Side-chain changes in a minibinder designed against a mosquito galectin

The target is a galectin from Culicidae, or possibly one domain of it.

Target sequence: MSALPAYSPPTPFLAHMPAGLGIYRKITIRGRMTHDQFNINLQTGPNTNPRDDTALHISIRPRDGVIIRNSIQFRNWGIEERFGGCPVQKKSYFDVTITVKPDSYGIAVNGAHYCDFNHRMPYASVRFVHIGEGANVDAITTE

Starting sequence of the 64-residue binder: SFSEEQRQAAIEIVEKLKEGYGGVTPRQLKYVIHDAASLLKQEFGGDLDEIYDFVDQVVKEELQ

In silico complex, binder last:
């Protein structure tokens, strides 16, 4: 189990945030897509099979032209949010920044605001960041 | 092409993952399929996108 920041981590990668998330704190994932899907998960626990409850699941899918946002609560996937298109191209660099706001996660992609994802569960319950396969990740940072 | 061993592994992995959740609608199966594809890649190697498409097809054929 690893800490943040992480530079050139292997994927899949699990980082533990023992202090959790705080209001207006940010998590940035920067890398380059190598496949058609790359997932970022803000989780309450470390498990993926099945995945622990997840405050924010982001799935970047250039082939499908979508970035999916969803959640897991009490081991149930929630309702997908799929609007906004996909500003990330296959095989291309990306920068995803997640900002903890009072009512939502602010999600910026490649320096531009992309969407807000309303909190479905307390952000204070998040203790882990998990990233899957599908990209070469240069950095996972916090501020 | 994928072997019969890989096909059976895909079925078993998807079924186990589905059992771990409170429920998985047909639309939500894509989350399970991606995780299953990652596990298959770890076990058998190969390209993640090709494995994803294979698992997706196996689910359509076998698990509805």
């Amino acid at each position: 189990m690893s800490a943040l920041p992480a530079y050139s981590p292997p994927t899949p990668f699990l980082a533990h945030m023992p202090a959790g998330l705080g209001i207006y704190r940010k998590i940035t994932i920067r890398g380059r897509m190598t496949h058609d899907q790359f997932n970022i998960n803000l989780q309450t626990g470390p498990n993926t099979n099945p995945r622990d409850d997840t405050a924010l699941h982001i799935s970047i899918r250039p082939r499908d032209g979508v970035i999916i946002r969803n959640s897991i609560q009490f081991r149930n996937w929630g309702i997908e949010e799929r609007f906004g298109g996909c500003p990330v191209q296959k095989k291309s660099y990306f920068d995803v920044t997640i900002t903890v706001k009072p009512d939502s996660y602010g999600i910026a992609v490649n320096g531009a605001h992309y969407c807000d994802f309303n909190h479905r569960m307390p952000y204070a319950s998040v203790r882990f960041v998990h990233i899957g396969e599908g990209a070469n990740v240069d950095a996972i940072t916090t501020e | 092409s994928f072997s019969e061993e890989q096909r059976q592994a895909a079925i078993e992995i998807v079924e186990k993952l589905k059992e771990g959740y409170g429920g998985v609608t047909p639309r939500q199966l894509k989350y399970v399929i991606h995780d299953a594809a990652s596990l298959l890649k770890q076990e058998f190697g190969g390209d993640l996108d090709e494995i994803y498409d294979f698992v997706d097809q196996v689910v359509k054929e076998e698990l509805q």

All structures and outcomes described here are computed, and none has been confirmed by experiment.

1. Lysine in place of the binder's Asp49 is predicted to diminish binding greatly. Asp49, in helix 3, rests against target His35 and Asp36 and hydrogen-bonds to the latter's backbone. A positive charge might seem a better neighbor for Asp36, yet the mutant cannot be placed reliably. The starting design remains the template, the best design so far.

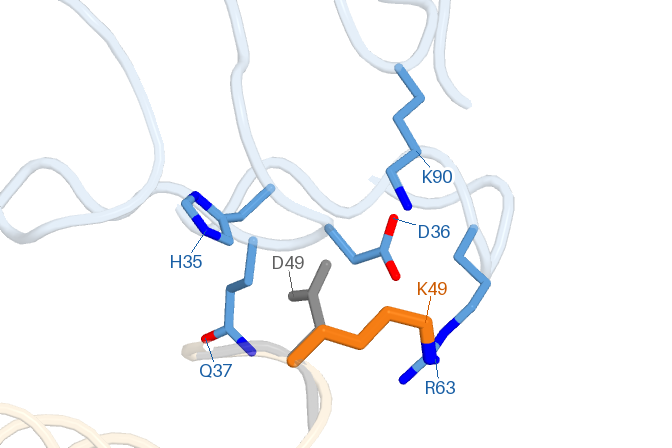
Lysine (orange) in place of Asp49 (gray), overlaid on the template's pose, with target His35, Asp36 and Lys90 (blue). These views use one predicted model apiece and draw its polar contacts as dashes; the text goes by what most predictions agree on, which may be fewer bonds.

2. Tyrosine in place of His34 is strongly disfavored by the calculation. This helix 2 histidine lies against target Gln37 and hydrogen-bonds to target Asn39. The mutant has no dependable binding mode, so its contacts offer no explanation.

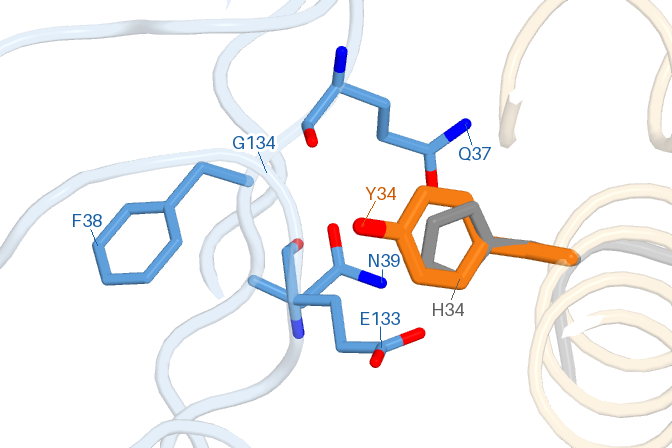
Tyrosine in place of His34, overlaid on the template's pose near target Gln37 and Asn39.

3. Tryptophan in place of Gly20, with threonine in place of Leu48, is expected to hurt severely. Gly20, in helix 1, only grazes target Pro50 and Arg75, while Leu48, in helix 3, packs against target His35 and Glu133. No convincing complex emerges, perhaps through added bulk or lost packing.

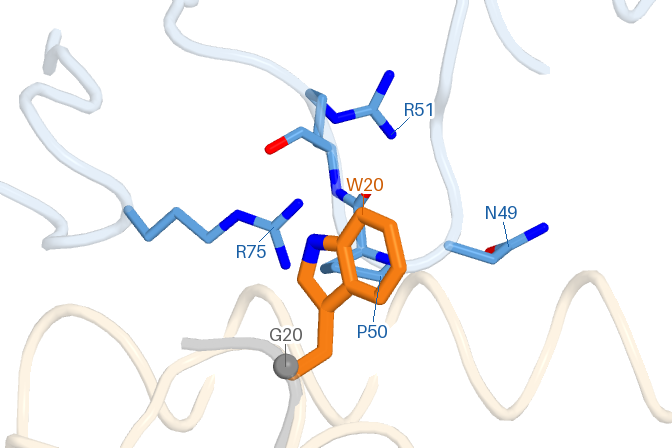
Tryptophan in place of Gly20, overlaid on the template's pose near target Pro50 and Arg75.

4. Methionine in place of Gln28, with glutamine in place of His34, is predicted to diminish binding sharply. Gln28, in helix 2, hydrogen-bonds to the backbone of target Trp77 and Gly78, which methionine's side chain cannot do. The mutant's position is uncertain, however, and either change could be responsible.

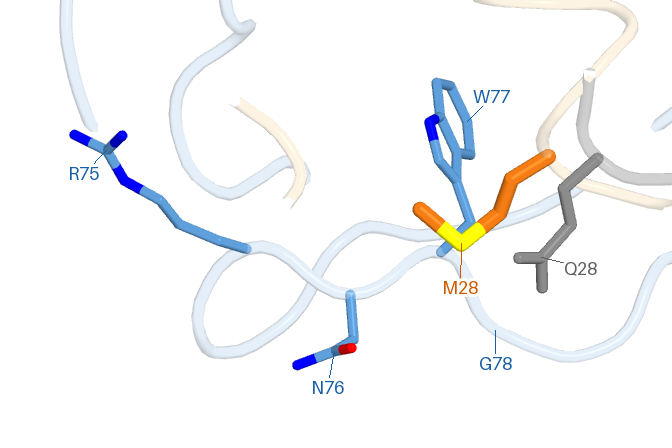
Methionine in place of Gln28, overlaid on the template's pose near target Trp77 and Gly78.

5. Lysine in place of Leu48, with glutamine in place of Asp53, is heavily disfavored by the calculation. Asp53, in helix 3, only brushes target Arg63, so losing leucine's packing against target His35 and Glu133 is a plausible cause. The changes are not separated, and the modelled complex is unreliable.

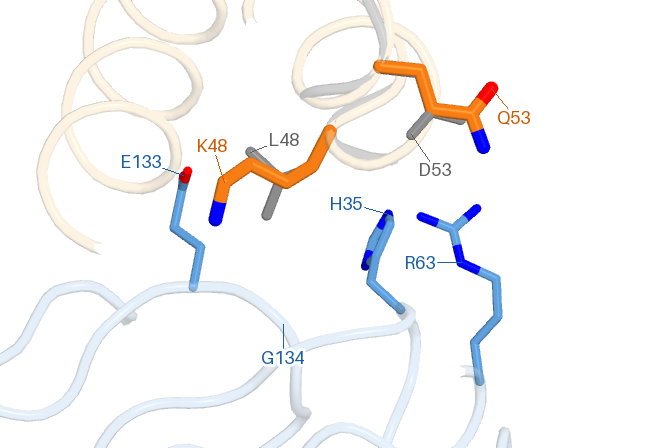
Lysine and glutamine in place of Leu48 and Asp53, overlaid on the template's pose near target His35, Arg63 and Glu133.

6. Tyrosine in place of Ser38 is expected to hurt greatly. The small helix 2 serine hydrogen-bonds to target Glu133, and a bulky ring may not fit there. The mutant finds no clear position, and the starting design is still the template.

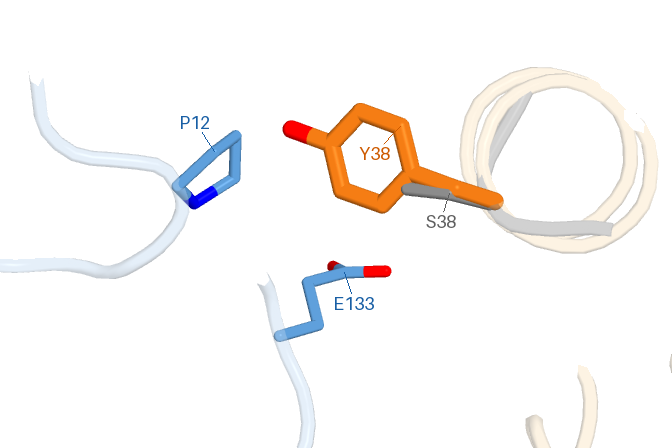
Tyrosine in place of Ser38, overlaid on the template's pose near target Pro12 and Glu133.

7. Lysine in place of Gly22, with threonine in place of Gly23, is predicted to boost binding. In this binder loop, Lys22 keeps the backbone hydrogen bond with target Arg75 and adds packing against target Asn76. Thr23 makes only slight contact with Asn76 in this model, losing glycine's backbone bond. The new packing or a stiffer loop may explain the gain, and both changes enter the template.

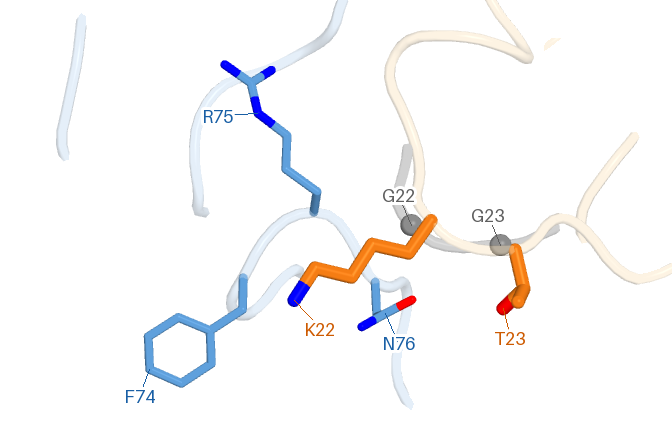
Lysine and threonine in place of Gly22 and Gly23, with target Arg75 and Asn76.

8. Histidine in place of Gln28, with aspartate in place of Lys30, is favored by the calculation. His28 still lies against target Trp77, though without glutamine's bond to its backbone. Nearby in helix 2, Lys30 scarcely reaches target Arg61, whereas Asp30 forms a salt bridge with it. Pairing opposite charges probably contributes, but neither change is tested alone. Both are carried forward.

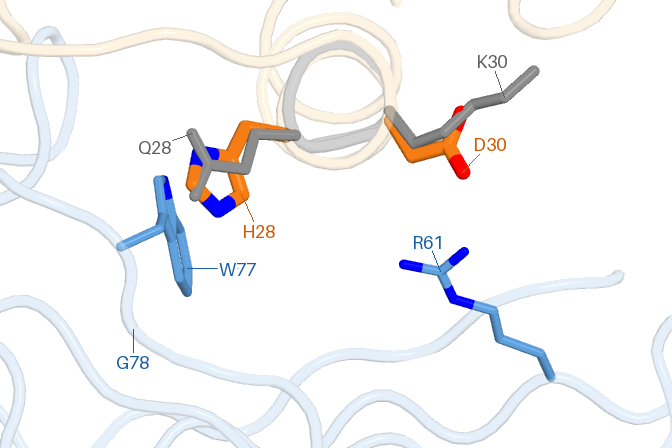
Histidine and aspartate in place of Gln28 and Lys30, with target Arg61, Trp77 and Gly78.

9. Lysine in place of Arg27 is predicted to leave binding about the same. Arg27, in helix 2, forms a salt bridge with target Glu80 but sits near the like charge of target Arg82. Lysine makes no lasting contact, and binder Gly20 loses a backbone bond to target Arg75. Lost attraction and relieved repulsion may cancel. The template keeps arginine.

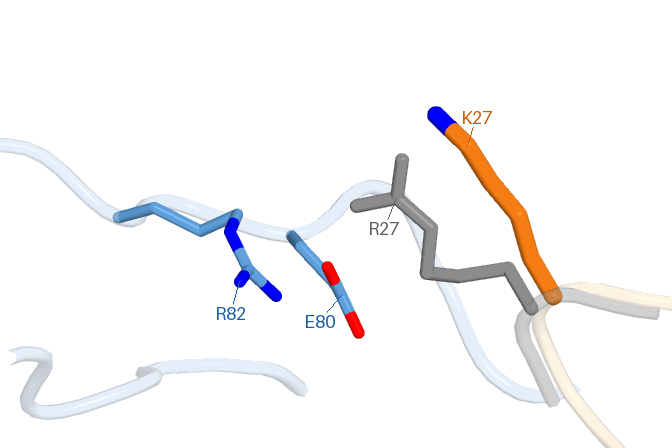
Lysine in place of Arg27, with target Glu80 and Arg82.

10. Asparagine in place of Arg27, with leucine in place of Asp49, is expected to hurt badly. Asn27 touches target Glu80 without a salt bridge. Leu49 merely grazes target His35, giving up aspartate's bond to target Asp36 and its salt bridge, present in this template, with target Lys90. Binder Gly20, Thr23 and Tyr31 also lose hydrogen bonds. Since mutant 9 tolerates losing the Glu80 bridge, position 49 is the likelier cause.

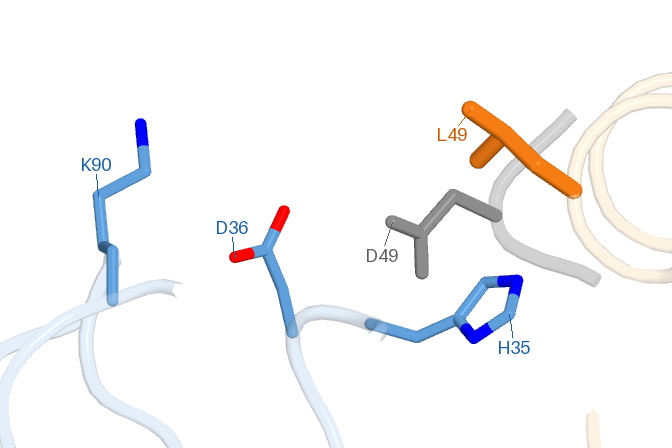
Leucine in place of Asp49, with target His35, Asp36 and Lys90.

11. Arginine in place of Tyr31, with proline in place of Leu48, is predicted to diminish binding greatly. Tyr31, in helix 2, nestles against target His57, Trp77 and Glu80 and hydrogen-bonds to target Asn70 and Glu80. The mutant yields no trustworthy complex. Arginine may suit that site poorly, and proline may distort helix 3.

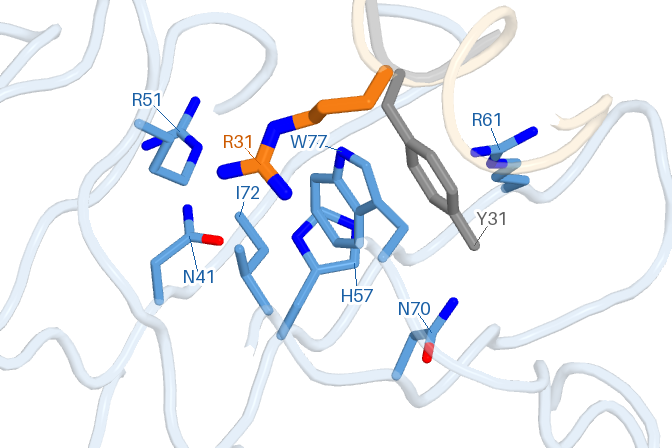
Arginine in place of Tyr31, overlaid on the template's pose near target His57, Asn70 and Trp77.

12. Tyrosine in place of His34 is expected to help on the current template. It trades histidine's hydrogen bond to target Asn39 for packing against both Gln37 and Asn39, and reaches far enough to hydrogen-bond to the backbone of target Glu133. The same change is strongly disfavored in mutant 2, so the intervening changes may steady an arrangement that accommodates the larger ring. Tyr34 joins the template.

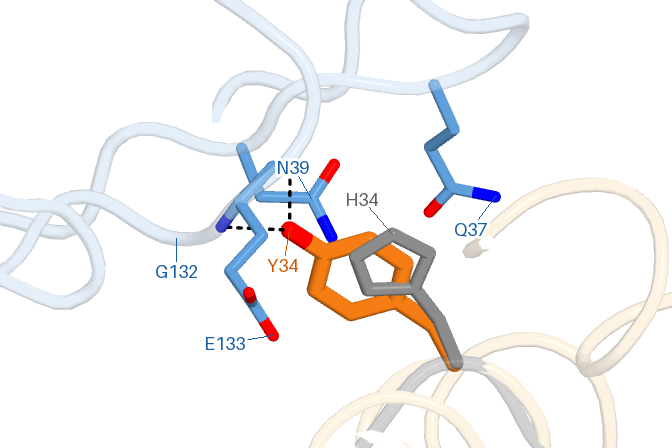
Tyrosine in place of His34, with target Gln37, Asn39 and Glu133.

13. Tyrosine in place of Asp49 is strongly disfavored by the calculation. The ring keeps the packing against target His35 and Asp36 and hydrogen-bonds to target Arg63, but the Asp36 backbone bond and the salt bridge with target Lys90 disappear. Binder Ser38 and Asp53 also lose their links to target Glu133 and Arg63, respectively. Packing apparently cannot replace aspartate's polar contacts.

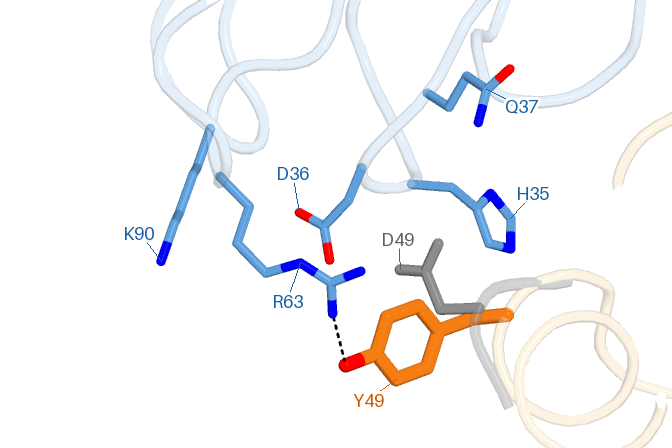
Tyrosine in place of Asp49, with target His35, Asp36, Arg63 and Lys90.

14. Glycine in place of Tyr31 is predicted to diminish binding severely. Of tyrosine's packing and hydrogen bonds, only a faint contact with target Trp77 survives. Binder Tyr21 and Asp30 gain packing against target Ile72 and Arg61, though Asp30 also nears the like charge of target Glu80. This single change suggests that Tyr31 is an anchor.

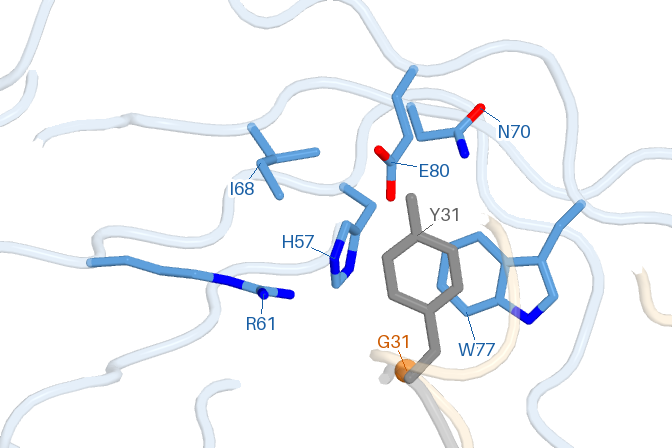
Glycine in place of Tyr31, with target His57, Asn70, Trp77 and Glu80.

15. Asparagine in place of Lys22, with serine in place of Asp30, is expected to make little difference. Asn22 keeps the backbone bond with target Arg75 and exchanges packing against target Asn76 for a bond to the backbone of target Phe74. Ser30 holds target Arg61 by a hydrogen bond instead of a salt bridge. Binder Thr23 loses the bonds it makes to Asn76 in this template. The new contacts may offset the losses, and neither change is kept.

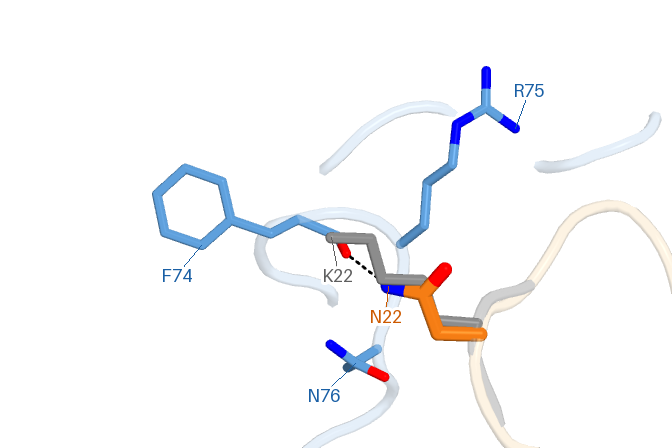
Asparagine in place of Lys22, with target Phe74, Arg75 and Asn76.

16. Aspartate in place of Tyr31, with phenylalanine in place of Tyr34, is disfavored by the calculation. Asp31 touches target Trp77, hydrogen-bonds to target His57 and forms a salt bridge with target Arg61. However, it loses the bonds to target Asn70 and Glu80 and sets a like charge beside the latter. Phe34 preserves the ring's packing but lacks the hydroxyl to bond with target Glu133. Either change could account for the decline.

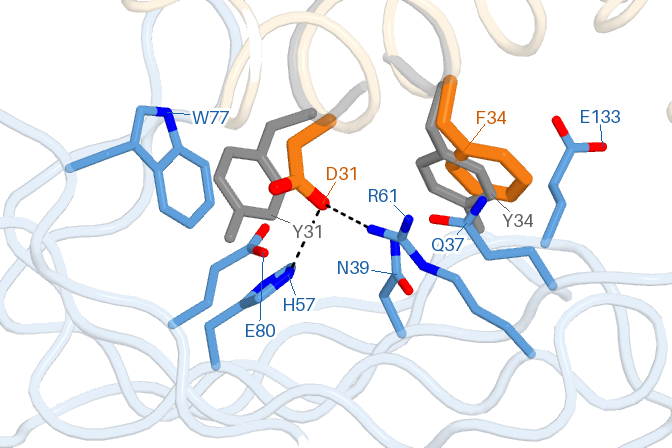
Aspartate and phenylalanine in place of Tyr31 and Tyr34, with target His57, Arg61, Glu80 and Glu133.

The best design is mutant 12, which carries Lys22, Thr23, His28, Asp30 and Tyr34. Its interface is modelled with confidence, and it is predicted to bind far better than the starting design.

Final sequence: SFSEEQRQAAIEIVEKLKEGYKTVTPRHLDYVIYDAASLLKQEFGGDLDEIYDFVDQVVKEELQ

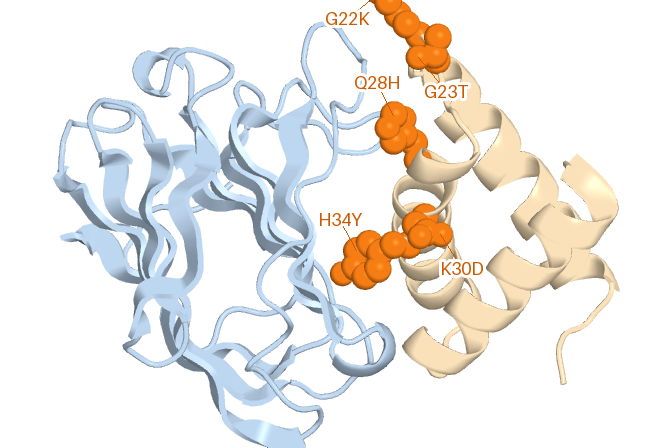
The final complex, with the target pale blue, the binder pale orange and the side chains that differ from the start as orange spheres.

Against this galectin, the predictions favor tyrosine at binder position 31, packed against target His57 and Trp77 and bonded to target Asn70 and Glu80. They also favor aspartate at 49, engaging target Lys90 and the Asp36 backbone. Tyrosine at 34, reaching the backbone of target Glu133, is favored only once positions 22, 23, 28 and 30 have changed. Position 30 appears to suit an acidic or small polar partner for target Arg61, and histidine at 28 preserves contact with target Trp77. Positions 22 and 27 tolerate some polar alternatives.

The calculations argue against removing the ring at 31, placing lysine, leucine or tyrosine at 49, or enlarging Ser38 to tyrosine. Leucine at 48 also seems worth keeping for its packing against target His35 and Glu133, although it is only ever altered alongside another residue.